Residue replacements in a minibinder against an HNH endonuclease

The target was an HNH endonuclease, with the sequence: MTPKKKDRITSIKNSSKKKKLENPDLSGFFRLMLEELSTIRMSMTGKAIHFPTVCNVCHILPKRLYKSVATCRDNIVFLHESEHTVFDMYLDRMEFDKLETEFPFVWKYAVKKVLDMESRGMIKERGRLIIEIIDRYDRRKD

The starting binder had the sequence: MEKVEKALDAFADGINKKSKKELQKLLTEAKKAFLEAARKYGGDSEKVKELVEILEKAYERLMKKAKTPERKKTARAAYRYMSQNAEAAQ

A model of the two together, with the target as the first chain:
Amino acid sequence: MTPKKKDRITSIKNSSKKKKLENPDLSGFFRLMLEELSTIRMSMTGKAIHFPTVCNVCHILPKRLYKSVATCRDNIVFLHESEHTVFDMYLDRMEFDKLETEFPFVWKYAVKKVLDMESRGMIKERGRLIIEIIDRYDRRKD
Amino acid sequence: MEKVEKALDAFADGINKKSKKELQKLLTEAKKAFLEAARKYGGDSEKVKELVEILEKAYERLMKKAKTPERKKTARAAYRYMSQNAEAAQ
Repeated sequence: MTPKKKDRITSIKNSSKKKKLENPDLSGFFRLMLEELSTIRMSMTGKAIHFPTVCNVCHILPKRLYKSVATCRDNIVFLHESEHTVFDMYLDRMEFDKLETEFPFVWKYAVKKVLDMESRGMIKERGRLIIEIIDRYDRRKD
Repeated sequence: MEKVEKALDAFADGINKKSKKELQKLLTEAKKAFLEAARKYGGDSEKVKELVEILEKAYERLMKKAKTPERKKTARAAYRYMSQNAEAAQ
């Protein structure tokens, strides 16, 4: 007993170029970031990272919302897993005062990199986070 | 400034000879020295620029000294790590 013929052309999806269309830049980028982190094995705060994983590769501007800079090294900080969770929580809630007090060095770096990327026209997306960062920190417009 | 230069010199002198663990210890000392200096000089933009220039010159020396591809990769990763601290200090 055999199923009837299939009319779909699904085998063409296995061409080598299909894999590039399925996010080849992002997975390759994470591999490069993990290689860099595995050489040093420390967070930006100086915490040891004994077993580097993608949980230690932290996007400043979230990769889902800011795809134009998702594979930009300037958009990356290395954090311990416990730090990353808290950092992302404050960032999602835009609690900039807590980022300033609880991640002072990391957040100073992050703001500088976001403003640098913005000034170079690299950030195509206009989400609320980038707008709020510019409003709070960009003094060139004053 | 002297503490940061000494720590970076120690890392550079060891780049071809020291193990990964030993280089990580030297880099940890360099980070501590850098953060100490950045806190001390945080209100003086000229002193912070000097600190950043010390780091940049140390990187150039590191890449020149590192002999193997693996040691060059270690030097580059160390520079990127320290560079984030320098960016934050400015």

All structures and binding effects described here were predicted by computation, and none was measured in a laboratory.

The first variant combined p.Gln84His and p.Glu87Leu in the binder's fourth helix. Gln84 had rested against target Met44 and Tyr109, and Glu87 against the same tyrosine. Modeling suggested that, upon these replacements, the binder lost much of its affinity. No reliable pose emerged, and neither replacement could be singled out as the cause. The starting design remained the template, the best design so far and the basis for the next variant.

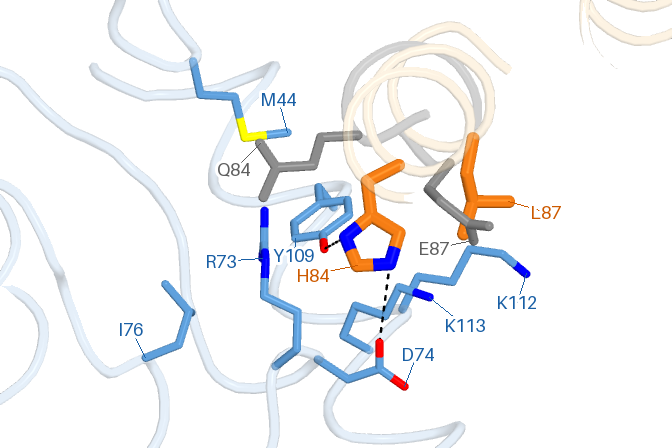
The p.Gln84His and p.Glu87Leu replacements near target Met44, Tyr109, Lys112 and Lys113, with old side chains in gray, new ones in orange and target residues in blue. Only one of the repeated predictions is pictured each time, with dashes for its possible hydrogen bonds; the description keeps to bonds found in a majority of the models.

The replacements p.Gln24Ser and p.Leu35Lys were made in the second helix, where Gln24 had grazed target Ile40 and Arg41, and Leu35 had packed against target Phe105. Due to this pair, the predicted interaction was severely undermined. The binder could not be placed with confidence, and the template was kept. Putting a charge into a hydrophobic contact may have been costly, although the lysine was not tested alone.

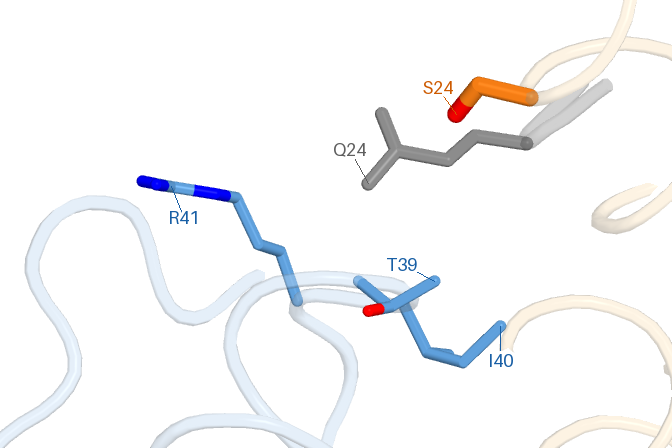
The p.Gln24Ser replacement, overlaid on the template's pose, near target Thr39, Ile40 and Arg41.

Next, p.Gly42Thr altered a binder loop position that had made no consistent contact with the target. With the binder modified in this way, its predicted affinity rose, and the variant became the template. Thr42 only brushed target Phe105 and Lys108, but contacts shifted elsewhere. Binder Lys31 moved its hydrogen bond from the backbone of target Met44 to that of Ile40, and now packed against Ile40 and Met42. Binder Leu27 left target Met42, and binder Gln84 left target Met44. Threonine restricts a backbone more than glycine does, so it may have helped the binder settle into a different seating.

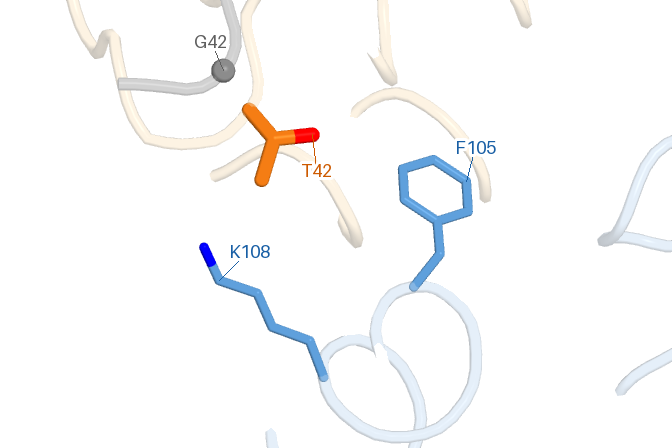
The p.Gly42Thr replacement beside target Phe105 and Lys108, with the old binder overlaid on the new pose.

In this template, Glu87 lay against target Tyr109, Lys112 and Lys113 and formed a salt bridge with Lys113. When p.Glu87Leu was introduced alone, predicted binding improved, and the replacement was carried forward. Leu87 gave up the salt bridge but kept all three packing partners, and its backbone formed a hydrogen bond with target Lys112. An aromatic ring and the hydrocarbon stems of lysines offer a largely nonpolar surface, which probably suited leucine. Exposed salt bridges often contribute little, because water competes for both charges.

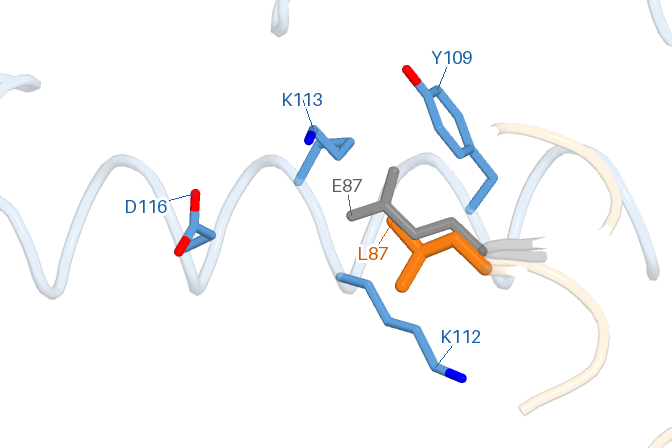
The p.Glu87Leu replacement among target Tyr109, Lys112, Lys113 and Asp116.

The neighboring binder residue, Ala88, sat against target Phe105 and Tyr109. The p.Ala88Val replacement badly compromised predicted affinity, leaving no dependable pose, and was discarded. Valine is also nonpolar, but the space beside the two rings may have admitted little more than a methyl group. Its branching near the backbone also suits a helix less well.

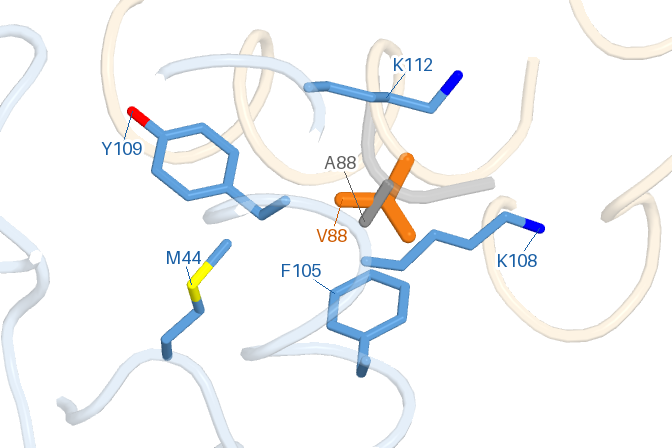
The p.Ala88Val replacement near target Met44, Phe105, Tyr109 and Lys112.

The p.Arg80His replacement concerned a fourth-helix arginine that formed a salt bridge with target Glu36 and lay against the similarly charged target Arg73. Modeling suggested that the binder lost affinity sharply, so the template stood. His80 made only glancing contact with Glu36. Histidine is shorter and mostly neutral, and losing the salt bridge apparently outweighed any relief from repulsion by Arg73.

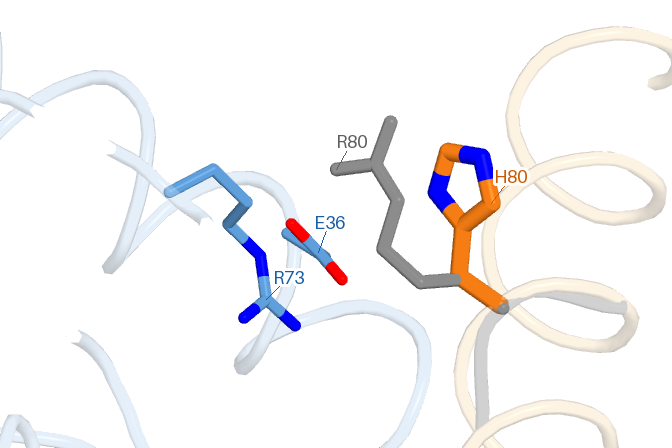
The p.Arg80His replacement beside target Glu36 and Arg73.

The pair p.Gln84Glu and p.Ala89Glu placed two acidic residues in the fourth helix. Gln84 had packed against target Tyr109 and hydrogen-bonded to it, while Ala89 had lightly touched target Phe105 and Lys108. Due to these replacements, the computed interaction was greatly weakened, and they were dropped. No credible pose was found. Both put a charge near an aromatic ring, where shedding water could have been costly, but their effects were not separated.

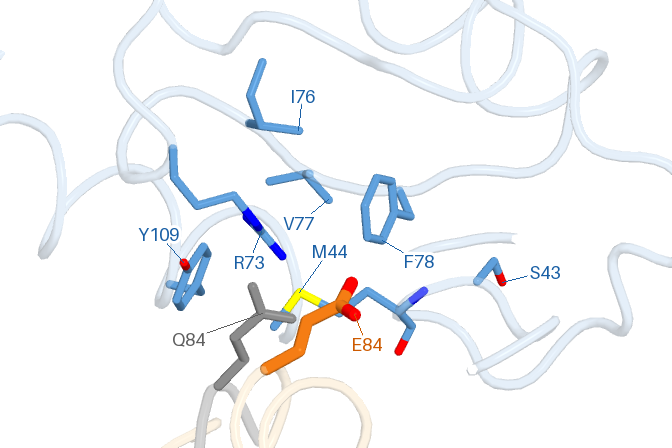
The p.Gln84Glu replacement, overlaid on the template's pose, near target Met44, Arg73 and Tyr109.

Another variant joined p.Asn16Ser, at a first-helix position with no lasting target contact, to p.Gln84His, at the glutamine bonded to target Tyr109. Through these replacements the binder's predicted affinity rose, and both entered the template. Ser16 stayed clear of the target, while His84 packed against Tyr109 without the hydrogen bond. Binder Arg39 and Thr42 gained packing on target Thr45 and Lys108, respectively, and binder Thr74 lost target Thr39. Contact between the histidine and tyrosine rings may have helped, though a contribution from the serine could not be excluded. The template now held both replacements of the first variant, showing that their effect depended on the surrounding sequence.

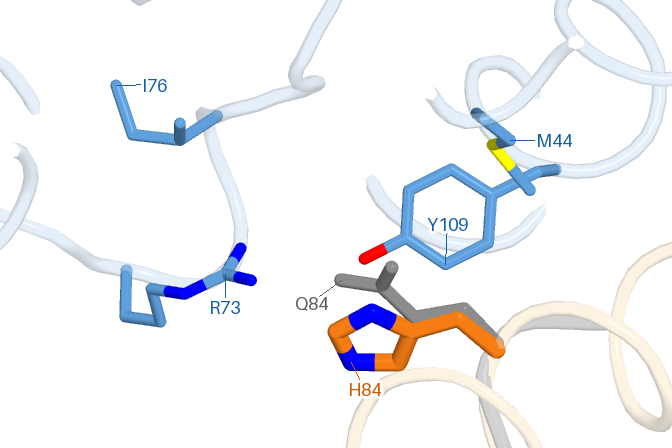
The p.Gln84His replacement near target Met44, Arg73, Ile76 and Tyr109.

Earlier in the fourth helix, Ala77 packed only against target Thr39. Upon p.Ala77Leu, predicted binding improved greatly, and this variant became the template. Leu77 reached target Glu36, Thr39 and Ile40. New hydrogen bonds also joined binder Gln24 to the backbone of target Thr39, and binder His84 to target Tyr109. Leucine, which is well suited to helices, probably filled space along the target helix that alanine had left empty.

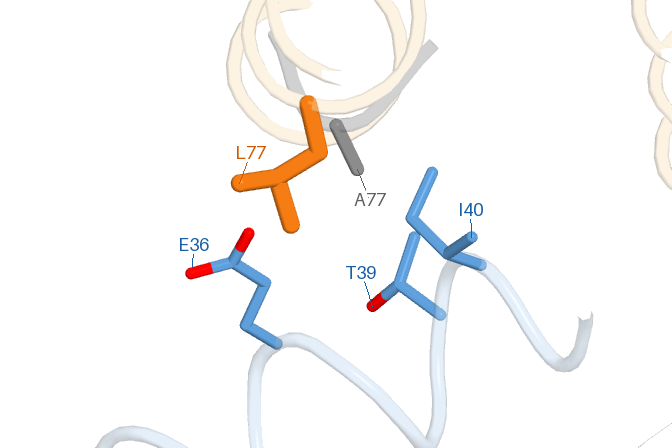
The p.Ala77Leu replacement against target Glu36, Thr39 and Ile40.

Near the binder's C-terminus, Ala89 just touched target Phe105 and Lys112. The p.Ala89Met replacement strongly compromised predicted affinity and was not retained. The complex had no reliable pose. A longer side chain may have disturbed the seating of the helix end, but alanine's sparse contacts did not explain so large a loss.

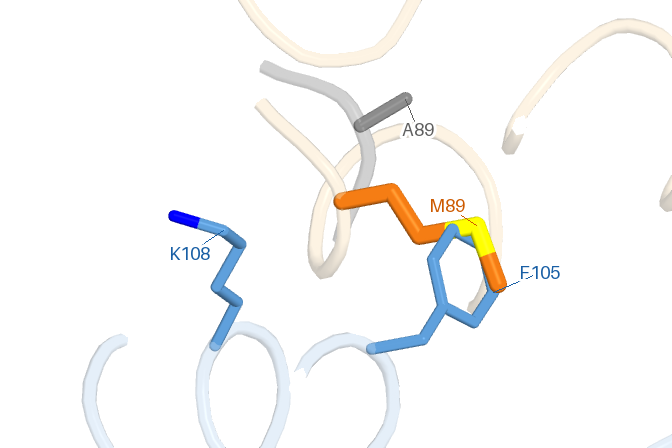
The p.Ala89Met replacement, overlaid on the template's pose, near target Phe105 and Lys108.

The replacements p.Arg80Glu and p.Ala88Asn were then combined. Arg80 had lain against target Glu36 and Arg73, forming a salt bridge with the former, and Ala88 against target Phe105 and Tyr109. Modeling suggested that the binder lost a great deal of affinity, and the template was unchanged. Again the binder could not be reliably positioned. Glu80 could have repelled target Glu36, and Asn88 could have crowded the rings with a polar group, so either or both may have been responsible.

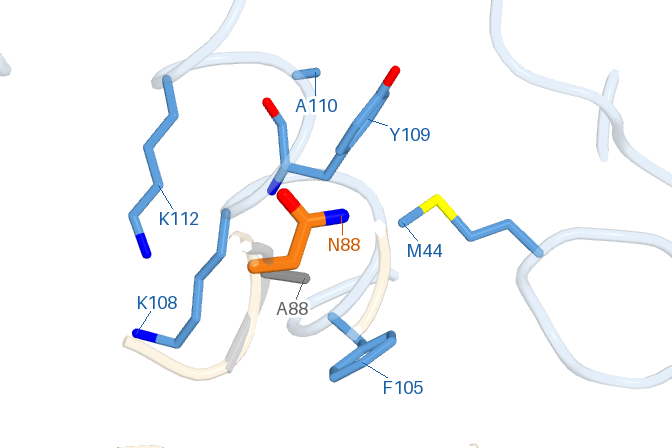
The p.Ala88Asn replacement, overlaid on the template's pose, near target Phe105, Tyr109 and Lys112.

The p.Asn85Phe replacement put an aromatic ring at a fourth-helix position that packed against target Phe105. The predicted interaction was essentially undisturbed, and the template kept its asparagine. Phe85 contacted target Met44 as well as Phe105, and binder Tyr81 gained packing on target Phe78 and hydrogen bonds to the backbones of target Met42 and Met44. However, binder Leu77 lost target Ile40, and binder Arg80 lost its packing on target Glu36 and Arg73. Gains at one part of the helix seem to have been offset at another.

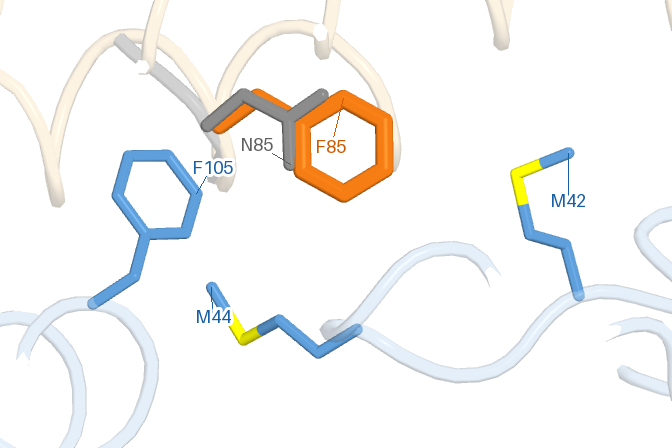
The p.Asn85Phe replacement beside target Met42, Met44 and Phe105.

The p.Leu87Val replacement shortened the side chain lying against target Tyr109, Lys112 and Lys113. With this modification, predicted affinity held about steady, and leucine stayed in the template. Val87 no longer reached Lys113, but kept the other two partners and the backbone hydrogen bond to Lys112. Nonpolar contact with Tyr109 and Lys112 thus appeared sufficient here.

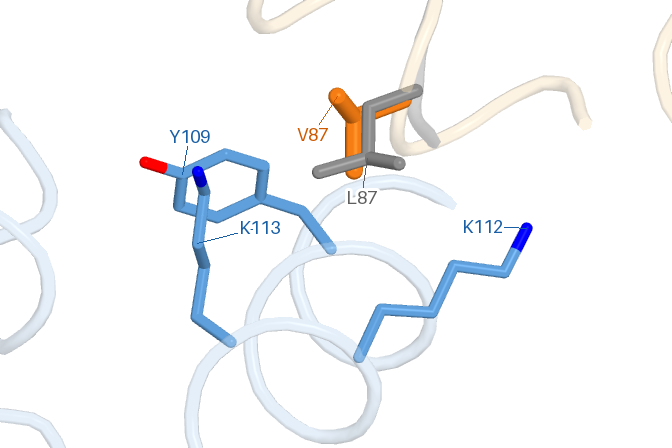
The p.Leu87Val replacement among target Tyr109, Lys112 and Lys113.

Binder Arg80, still paired with target Glu36 and close to target Arg73, was next changed by p.Arg80Trp. Predicted binding worsened greatly, no trustworthy pose remained, and the arginine was kept. Tryptophan offers a broad surface but no charge. Together with the histidine result, this suggested that a long, positive side chain able to reach Glu36 mattered more than bulk.

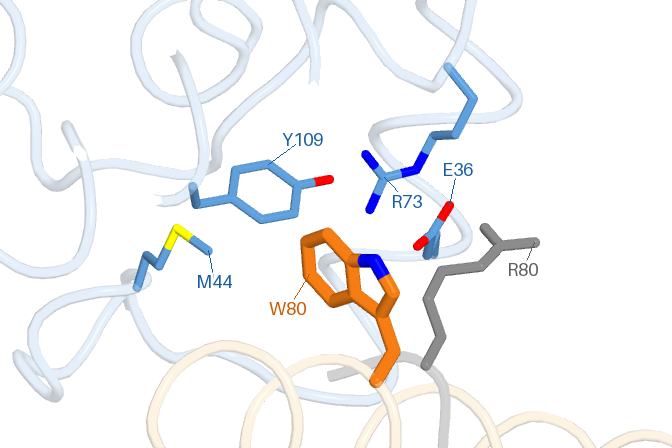
The p.Arg80Trp replacement near target Glu36, Met44, Arg73 and Tyr109.

In the second helix, p.Lys31Gln and p.Arg39Gln removed two positive charges. Lys31 had packed against target Ile40 and Met42 and hydrogen-bonded to the Ile40 backbone. Arg39 had packed against target Thr45 and Phe105 and hydrogen-bonded to the Thr45 backbone. The double replacement boosted predicted affinity and was taken into the template. Gln31 preserved the lysine's contacts, whereas Gln39 kept only Phe105, so the contacts did not explain the gain. Neutral side chains may have been easier to bury against a target rich in lysine and arginine, though neither replacement was examined alone.

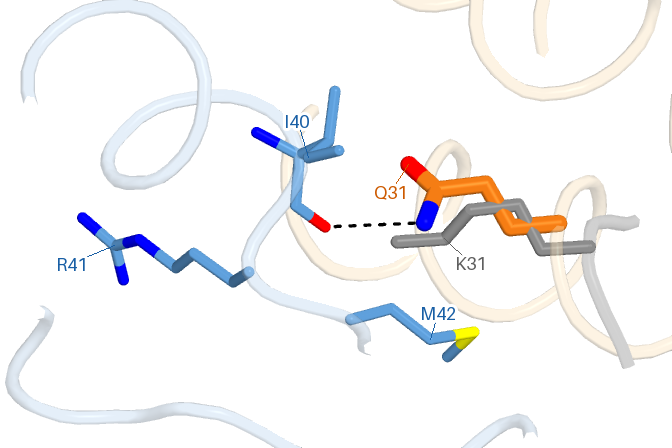
The p.Lys31Gln replacement beside target Ile40, Arg41 and Met42.

A further variant carried p.Tyr81Lys and p.Leu87Tyr. Tyr81 had packed against target Ile40 and Met42 and hydrogen-bonded to the backbone of target Ser43, while Leu87 had rested on target Tyr109, Lys112 and Lys113. Modeling suggested that the binder lost affinity heavily, and the template was retained. Both new residues kept the old packing partners. Lys81 bonded to the target backbone at Met42 instead, and Tyr87 added a bond to the backbone of Lys112. Elsewhere, binder Leu27 gained target Ile40 and binder His84 bonded to target Arg73, but binder Gln24 and Lys32 lost their packing on target Arg41 and Met42, and binder Gln31 lost its hydrogen bond. A charge against hydrophobic residues or extra bulk at position 87 may have unsettled the second helix's contacts.

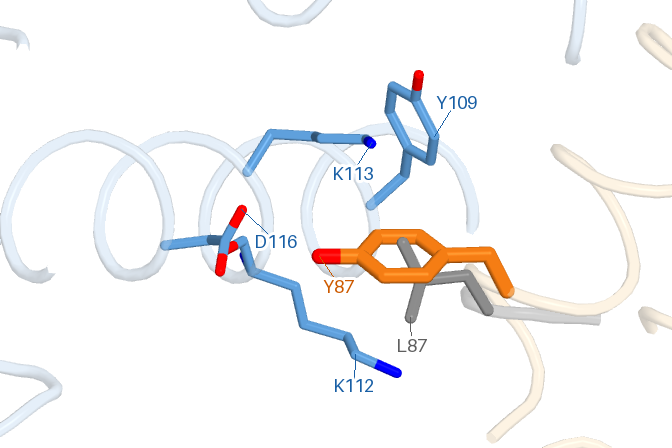
The p.Leu87Tyr replacement among target Tyr109, Lys112, Lys113 and Asp116.

The replacements p.Ala38Met and p.Tyr59Trp enlarged a second-helix residue packed against target Phe105 and a third-helix residue with no regular target contact. Due to this pair, the predicted interaction was seriously undermined, and neither was adopted. Met38 still touched Phe105, and Trp59 remained away from the target. Binder Tyr81 gained hydrogen bonds to the backbones of target Met42 and Met44 but lost its packing on Met42. Binder Thr74 and Arg80 lost packing on target Thr39 and Glu36, respectively. Either larger side chain could have shifted the binder's helices.

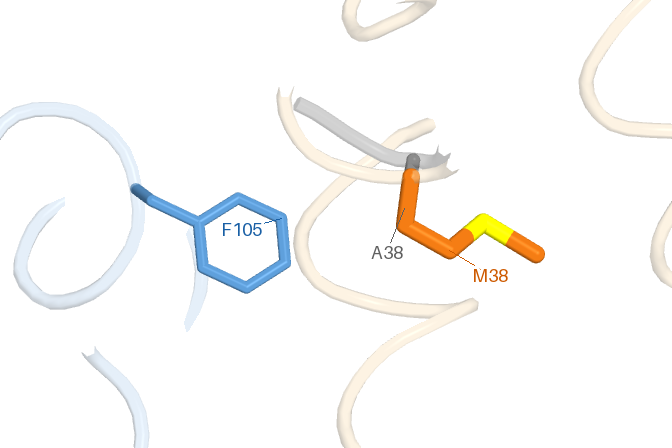
The p.Ala38Met replacement beside target Phe105.

The best design overall therefore carried p.Asn16Ser, p.Lys31Gln, p.Arg39Gln, p.Gly42Thr, p.Ala77Leu, p.Gln84His and p.Glu87Leu. It was predicted to bind far better than the starting design, with a confidently modeled interface.

Its sequence was: MEKVEKALDAFADGISKKSKKELQKLLTEAQKAFLEAAQKYTGDSEKVKELVEILEKAYERLMKKAKTPERKKTARLAYRYMSHNALAAQ

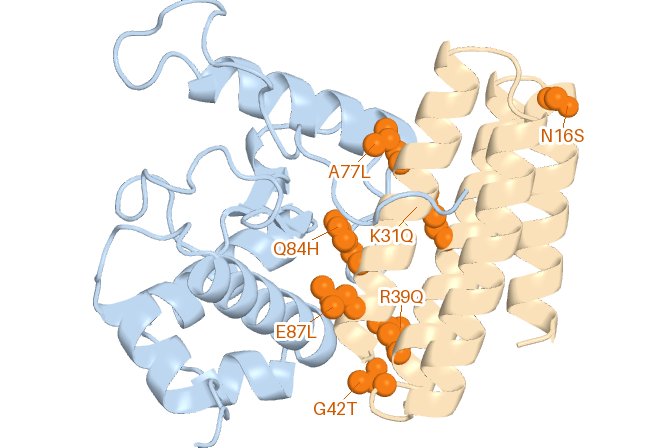
The whole final complex, with the target in pale blue, the binder in pale orange and side chains that differ from the start as orange spheres.

The predictions favored a binder that laid its second and fourth helices across two regions of this target. At the first, target Glu35 to Ser43, they favored leucine at binder position 77 to cover the target helix, and arginine at 80 to pair with target Glu36. Binder Gln31 and Tyr81 combined packing on target Ile40 and Met42 with hydrogen bonds to the target backbone, while binder Lys73 paired with target Glu35.

At the second region, target Phe105 to Lys113, the predictions favored close packing by uncharged residues. Binder Leu35, Ala38, Gln39 and Asn85 surrounded target Phe105, binder His84 lay on target Tyr109, and leucine or valine at binder position 87 covered target Tyr109 and Lys112. Threonine was preferred to glycine at binder loop position 42. The clearest changes to avoid were replacing Arg80 and enlarging Ala88 or Ala89. Variants that introduced charges against the target's hydrophobic residues were also disfavored, although that evidence came only from paired replacements.